# Editing a helical minibinder against a Vairimorpha necatrix homeobox protein

The target was a homeobox domain-containing protein from Vairimorpha necatrix, with the sequence: MNNFLDDNTLAEALFGLIKLKKENKRYKPRSYTQVKEYVLFHTYERVQWPSLNLVEDLSVLLDLNINSIKWWFQKKRRNMTPEERKNKNCDDVDRKYLLYLYKWANVLNSEKK

The starting minibinder, of 63 residues, was: MTERERMKREFLYYASKAEEVLGAYFEKLERGEMSDEQIEDYIFLSNLLSELTREFKEKGYLN

Computed backbone of the complex, before any changes:
């Protein structure tokens, strides 16, 4: 069922507000490594050569600079098995999937207020 | 434009988008048409918006 207003607007609002929270220096994840690794790993399962746009979105979500993300993917690719190399994927991951991963990382890493 | 002014303008834009989504989700909630996943999205966005609004008020960005 299509919600003609919700899906794209939800993604835009979430990415924008998260970006501002990062810039406000209030985004201090306590389980930073767990959220970061969850999102990066599951993104890598879909795309091993992320576009610049995808890297920028990951930078916003994870509060990591772009070069750190590029380096993470490069290091991960160095450990690819021959089977993984044959199945490489250069497609993008859309923002809705990234937000899904980010939501699940936060749920799995839930912290009391 | 200053950094403060840029952040205020971006916040107002994204907050407006967030309020648009929250309004649509609330109407669905009143009709009993929201899935558990949509309720989770609603709560997550609502909390994020509230937290950032409070933080920006504390810094004087929203005066």
């Amino acid at each position: 069922m299509n919600n003609f207003l919700d899906d794209n607007t939800l993604a835009e609002a979430l990415f924008g507000l998260i970006k501002l929270k990062k810039e406000n220096k209030r985004y201090k994840p306590r389980s930073y490594t767990q959220v970061k690794e969850y999102v990066l790993f599951h993104t890598y399962e879909r795309v091993q050569w992320p576009s610049l746009n995808l890297v920028e979105d990951l930078s916003v979500l994870l509060d990591l600079n772009i070069n750190s993300i590029k380096w993470w993917f490069q290091k991960k690719r160095r450990n690819m098995t021959p089977e993984e190399r044959k199945n490489k994927n250069c497609d993008d991951v859309d923002r809705k999937y990234l937000l899904y991963l980010y939501k699940w990382a936060n749920v799995l890493n839930s912290e009391k207020k | 434009m200053t950094e403060r002014e840029r952040m205020k303008r971006e916040f107002l834009y994204y907050a407006s988008k967030a309020e648009e989504v929250l309004g649509a989700y609330f109407e669905k909630l009143e009709r009993g048409e929201m899935s558990d996943e949509q309720i989770e999205d609603y709560i997550f966005l609502s909390n994020l918006l509230s937290e950032l609004t409070r933080e920006f008020k504390e810094k004087g960005y929203l005066n």

The site comprised a mostly helical stretch of the target from Phe4 to Arg26, together with helical residues Lys96, Leu99, Tyr100 and Lys103. All structures and binding effects were computed, not measured, and may be mistaken. Each step edited the incumbent, the best design so far. The first incumbent had no reliable placement on the target.

## Step 1: p.Lys28His and p.Asp41Gln

These edits replaced charged residues in the binder's first and second helices, neither with assignable contacts. The binder ended up with about the same predicted binding. Its placement remained uncertain, and the edits were dropped.

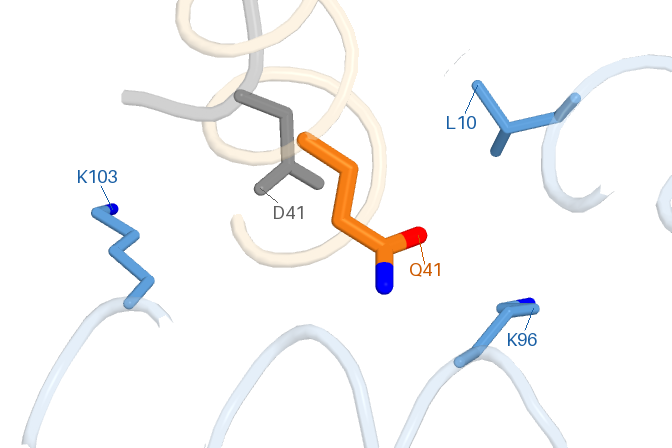
The p.Asp41Gln edit with target Leu10, Lys96 and Lys103; close-ups show the old side chain in gray, the new in orange and target residues in blue. Here and below, any dashes link polar atoms that lie close in one sampled model; the text follows the consensus of the predictions, so the two can differ.

## Step 2: p.Glu40Leu and p.Glu58Leu

Leucines replaced glutamates in the second helix and a loop, again without known partners. Predicted association was on par with the incumbent's. The added hydrophobicity did not settle the pose, and the starting design stayed.

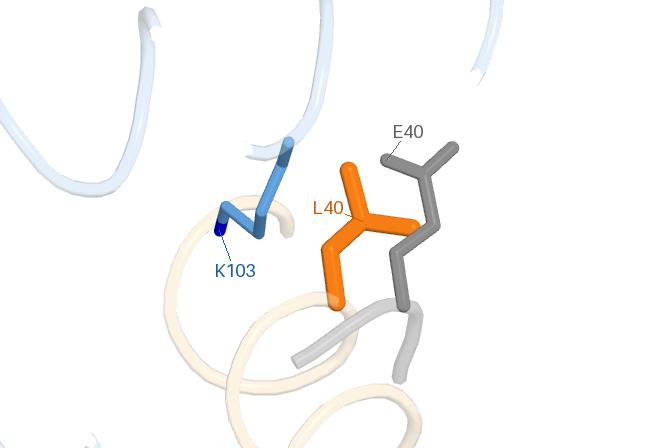
The p.Glu40Leu edit with target Lys103.

## Step 3: p.Lys17Leu and p.Val21Met

Binder Lys17 and Val21 lay a turn apart on the first helix, with no established contacts. Bearing both edits, the binder was predicted to bind more strongly and became the incumbent.

A defined pose emerged, with the new leucine against target Glu12 and the methionine against Leu5, Thr9 and Leu10. Together they probably supplied a nonpolar face suited to this largely hydrophobic patch.

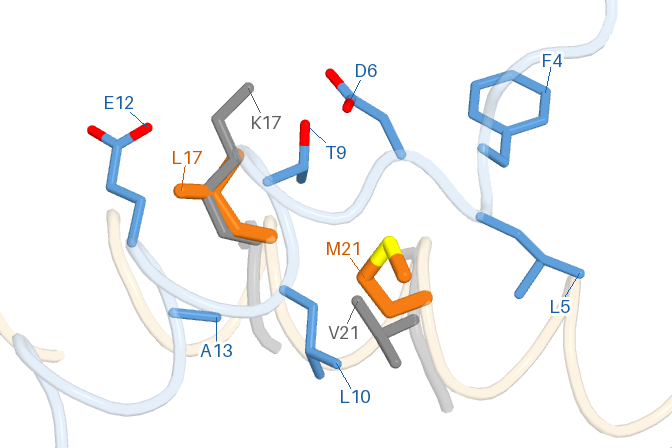
The p.Val21Met and p.Lys17Leu edits with target Phe4, Leu5, Asp6, Thr9, Leu10, Glu12 and Ala13.

## Step 4: p.Leu48Val

Binder Leu48, in the second helix, rested on target Leu14, Leu17 and Ile18. Shortening it seemed to help predicted binding, and the edit was kept.

Valine retained target Leu14 and Leu17, while binder Leu17 reached Ala13 and binder Glu20 reached Phe4. The smaller side chain may have let the helices seat better, although binder Glu10 lost a salt bridge to target Lys19.

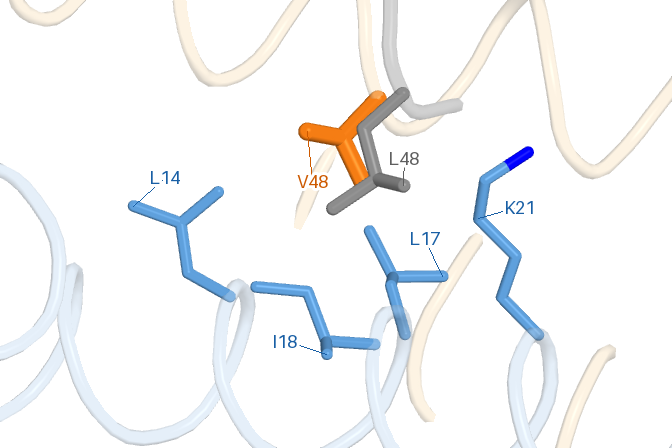
The p.Leu48Val edit with target Leu14, Leu17, Ile18 and Lys21.

## Step 5: p.Glu40Asp and p.Leu49Tyr

In the binder's second helix, Glu40 made a backbone hydrogen bond to target Tyr100, and Leu49 lay against target Leu17. The predicted binding outlook was neutral, so the incumbent stayed.

Both replacements only grazed those partners. New packing of binder Tyr13 on Glu12 and binder Leu17 on Phe4 may have compensated.

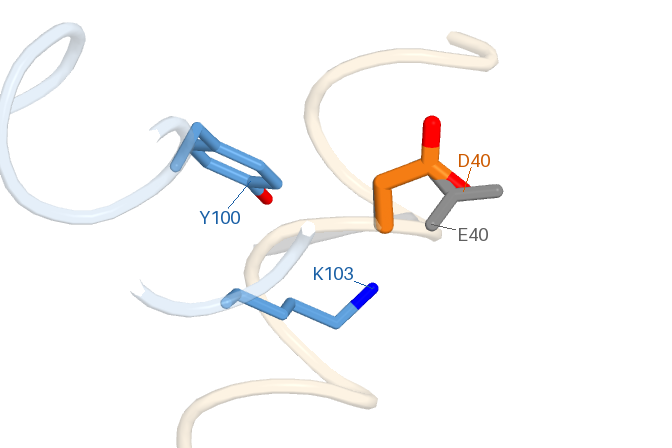
The p.Glu40Asp edit with target Tyr100 and Lys103.

## Step 6: p.Leu45Asn

Binder Leu45, midway along the second helix, contacted target Leu10 and Leu14. According to the prediction, asparagine made the binder far worse at holding the target, and it was rejected.

No reliable pose remained. A polar amide probably could not replace leucine's close fit among hydrophobic neighbours.

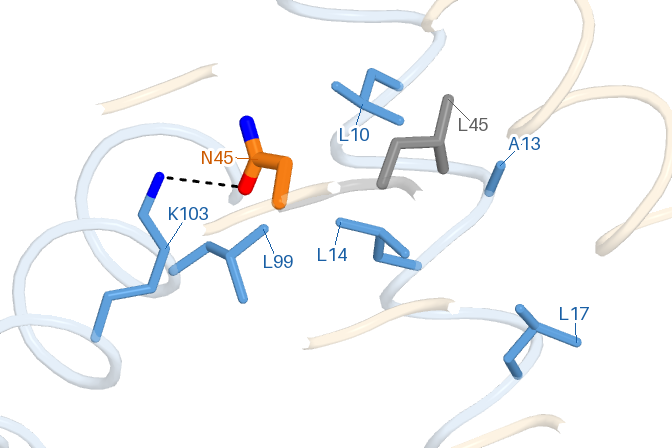
The p.Leu45Asn edit with target Leu10, Ala13, Leu14, Leu17, Leu99 and Lys103.

## Step 7: p.Tyr14Glu, p.Leu45Tyr and p.Tyr61Gln

Binder Tyr14, in the first helix, covered target Gly16 and Leu17; Leu45 met Leu10 and Leu14; and the loop residue Tyr61 brushed Asn24. The binder ended up with far worse predicted binding and was discarded.

Its placement became uncertain. Charge at position 14 or crowding at 45 could each be responsible, but this step could not separate them.

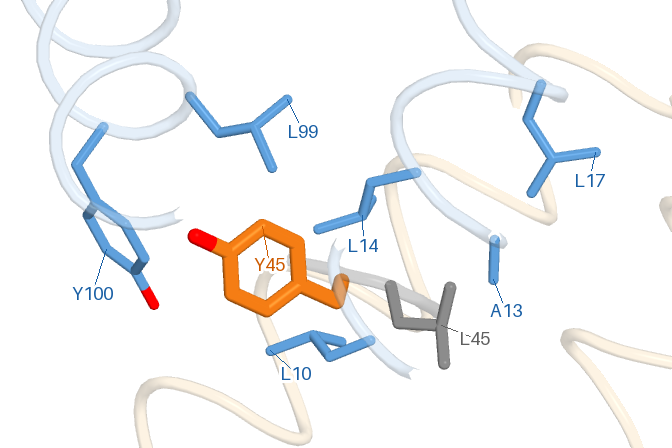
The p.Leu45Tyr edit, laid onto the incumbent's pose, with target Leu10, Ala13, Leu14, Leu17, Leu99 and Tyr100.

## Step 8: p.Leu52Ile, p.Glu55Leu and p.Phe56Tyr

Late in the second helix, binder Leu52 touched target Leu17, Leu20 and Lys21, Glu55 formed salt bridges with Lys21 and Lys25, and Phe56 met Asn24. Association was predicted to be favored over the incumbent's, and all three edits were carried forward.

Isoleucine kept target Leu17 and Lys21, and leucine met Asn24. Tyrosine packed against target Leu20 and hydrogen-bonded to its backbone, which phenylalanine's side chain cannot do. The combined changes apparently outweighed the lost salt bridges.

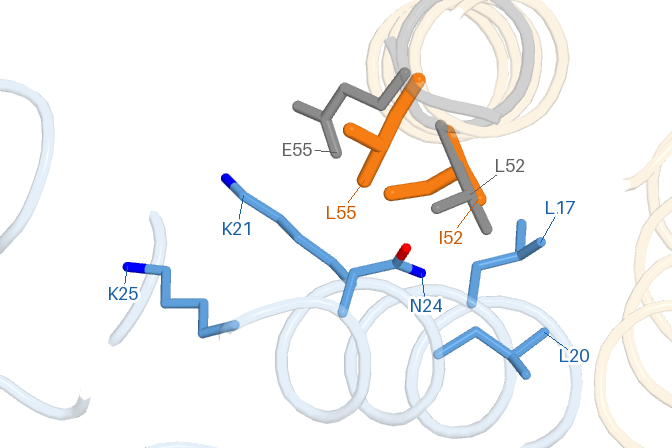
The p.Leu52Ile and p.Glu55Leu edits with target Leu17, Leu20, Lys21, Asn24 and Lys25.

## Step 9: p.Arg6Tyr, p.Glu10Met and p.Tyr25Met

Along the first helix, binder Arg6 formed a salt bridge with target Glu23, Glu10 lay on Leu20 near that same acid, and Tyr25 touched Leu5. With these edits, the binder was predicted to bind much less strongly, and they were dropped.

Met25 kept target Leu5, but Tyr6 and Met10 hardly reached their partners. Binder Glu37 and Glu40 also lost their contacts with Lys96 and Tyr100, suggesting a disturbance beyond the missing salt bridge.

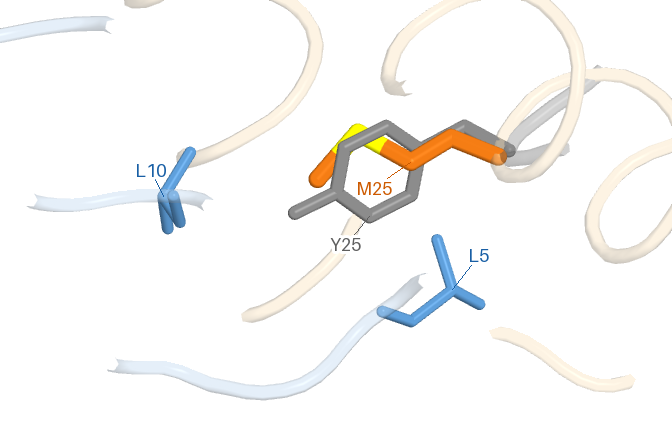
The p.Tyr25Met edit with target Leu5 and Leu10.

## Step 10: p.Tyr14Glu, p.Lys28Ile and p.Tyr61Met

Binder Tyr14 covered target Gly16 and Leu17, Lys28 in the same helix touched Leu5, and Tyr61 skimmed Asn24. The edits seemed to hurt predicted binding severely and were not kept.

The pose again became unreliable. Suspicion fell on p.Tyr14Glu, shared with step 7, since it put a carboxylate where a ring had covered nonpolar surface. It was never tested alone, however.

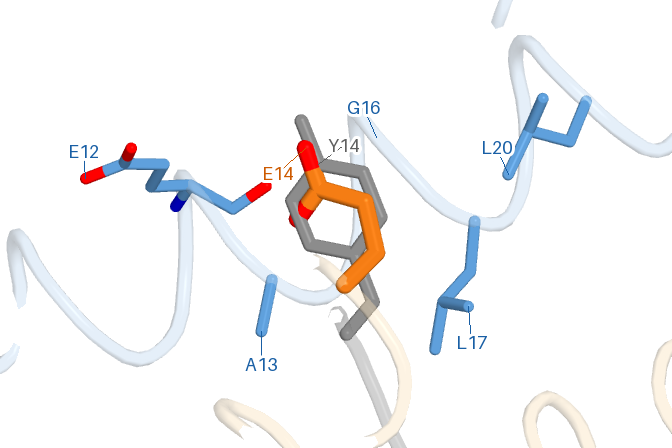
The p.Tyr14Glu edit with target Glu12, Ala13, Gly16, Leu17 and Leu20.

## Step 11: p.Gln38Glu

Binder Gln38, early in the second helix, had no persistent target contact. The predicted binding outlook was negative, and the incumbent stayed.

Glutamate found no partner either, but binder Glu40 and Asp41 lost their backbone hydrogen bonds to target Tyr100. Extra charge may have unsettled this already acidic segment.

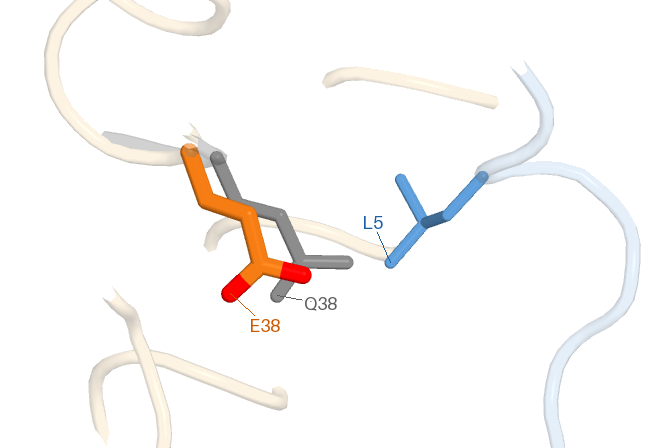
The p.Gln38Glu edit with target Leu5.

## Step 12: p.Tyr13Lys, p.Tyr25Arg and p.Asp41Glu

Binder Tyr13 hydrogen-bonded to target Glu12, and Tyr25 lay on Leu5. Asp41, though near target Asp7, packed against Leu10, formed a salt bridge with Lys96 and hydrogen-bonded to Tyr100. The prediction made this variant far worse at holding the target, and it was rejected.

No dependable pose survived. Replacing rings with cations or lengthening the closely engaged aspartate could each have spoiled the fit.

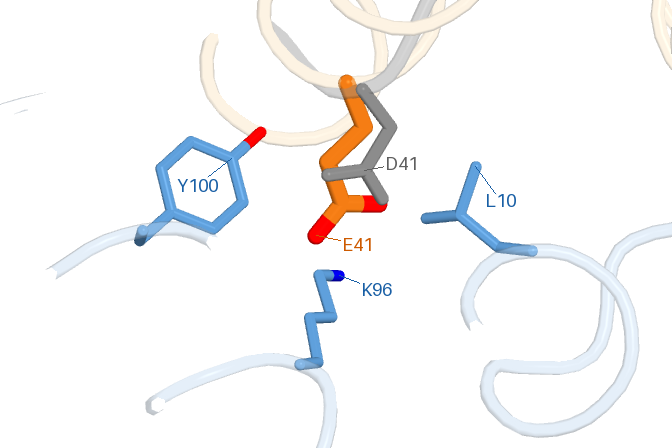
The p.Asp41Glu edit, laid onto the incumbent's pose, with target Leu10, Lys96 and Tyr100.

## Step 13: p.Tyr13Phe, p.Ala24Gln and p.Glu37Ala

In the first helix, binder Tyr13 hydrogen-bonded to target Glu12 and Ala24 touched Leu5; in the second, Glu37 paired with Lys96 near Asp7. The binder ended up with predicted binding much as before, leaving the incumbent in place.

The hydrogen bond and salt bridge disappeared, while Gln24 added target Phe4 to its contacts. That packing, and relief of repulsion from Asp7, may have balanced the losses.

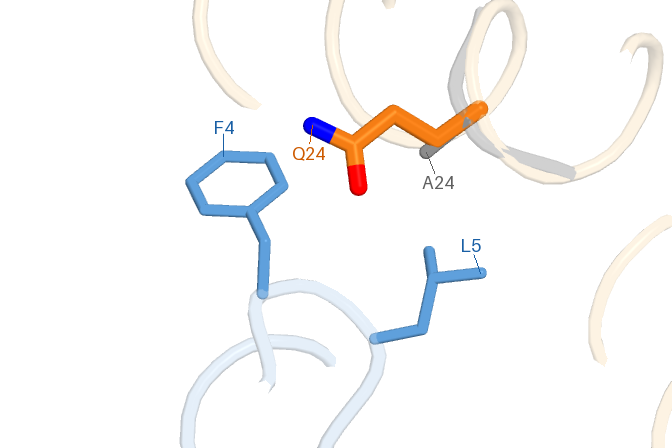
The p.Ala24Gln edit with target Phe4 and Leu5.

## Step 14: p.Ala18Val and p.Leu45Ala

Binder Ala18, in the first helix, lightly touched target Ala13 and Leu17, while Leu45 contacted Leu10 and Leu14. Predicted association was strongly disfavored relative to the incumbent's, and the pair was dropped.

Valine packed against target Ala13 and Leu14, alanine kept only Leu14, and the pose shifted. Added bulk at 18 may have contributed, but the asparagine, tyrosine and alanine variants together suggested that position 45 needed leucine's size and hydrophobicity.

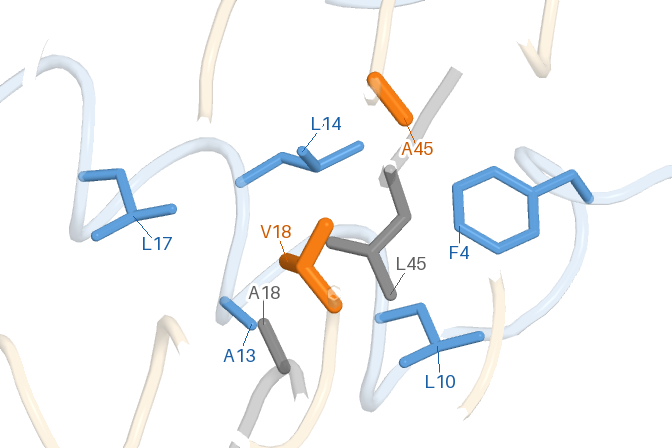
The p.Leu45Ala and p.Ala18Val edits with target Phe4, Leu10, Ala13, Leu14 and Leu17.

## Step 15: p.Leu12Asp, p.Asn47Glu and p.Tyr61Arg

Binder Leu12, in the first helix, and Asn47, in the second, had no lasting contacts, and Tyr61 only brushed target Asn24. Bearing these edits, the binder was predicted to bind much more strongly and became the incumbent.

Glu47 formed a salt bridge with target Lys103, whereas Asp12 and Arg61 made no steady contact. Binder Met7, Tyr14 and Leu17 gained packing on Glu23, Glu12 and Phe4, respectively. The bridge was a plausible contributor, though its effect was not isolated.

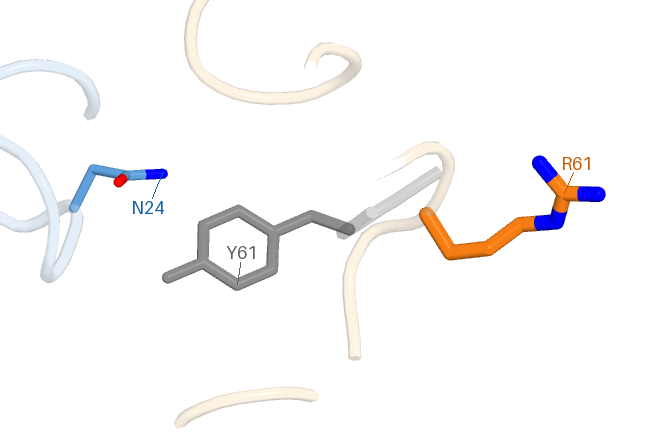
The p.Tyr61Arg edit with target Asn24.

## Step 16: p.Glu20Lys

Binder Glu20, in the first helix, lay against target Phe4. Reversing its charge seemed to hurt predicted binding greatly, and the edit was rejected.

Lysine still touched Phe4, but binder Leu17 lost that contact and Glu47 lost its bridge to Lys103. The local contacts did not explain so large an effect.

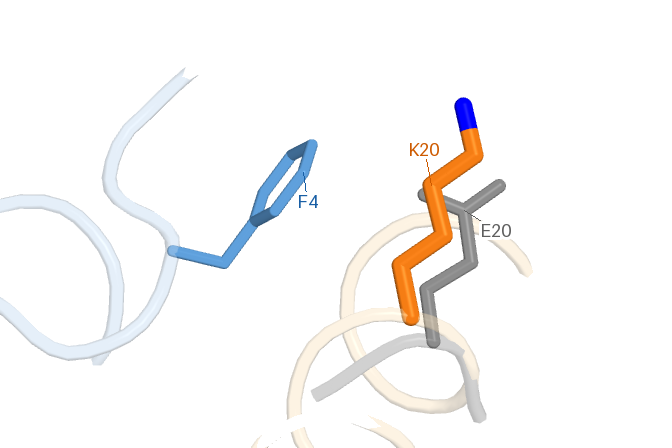
The p.Glu20Lys edit with target Phe4.

## The resulting design and the target's preferences

The best design carried the edits of steps 3, 4, 8 and 15, with a confidently modelled interface and far better predicted binding than the start: MTERERMKREFDYYASLAEEMLGAYFEKLERGEMSDEQIEDYIFLSEVLSEITRLYKEKGRLN

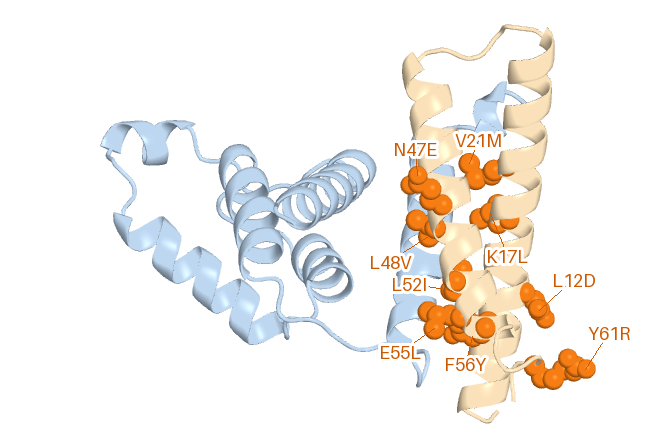
The final complex, with the target in pale blue, the binder in pale orange and side chains differing from the start as orange spheres.

The predictions favored a hydrophobic face spanning both binder helices. On the first, Leu17 and Met21 covered the patch around target Phe4 and Thr9, and the Tyr14 ring lay over Gly16 and Leu17. On the second, Phe44, Leu45, Val48 and Ile52 followed target Leu10, Leu14 and Leu17. Size mattered, with leucine preferred at 45 and the smaller valine at 48.

Around this core, the favored design placed binder Asp41 against target Lys96 and Tyr100, acids at 47, 51 and 58 against Lys103, Lys21 and Arg26, and Arg6 against Glu23. Binder Tyr56 bonded to the backbone of target Leu20. Few of these contacts were tested individually.

The predictions argued against asparagine at binder position 45, lysine at 20 and glutamate at 38. Less directly, since other edits accompanied them, they also disfavored tyrosine or alanine at 45 and charged replacements for the tyrosines at 13, 14 and 25.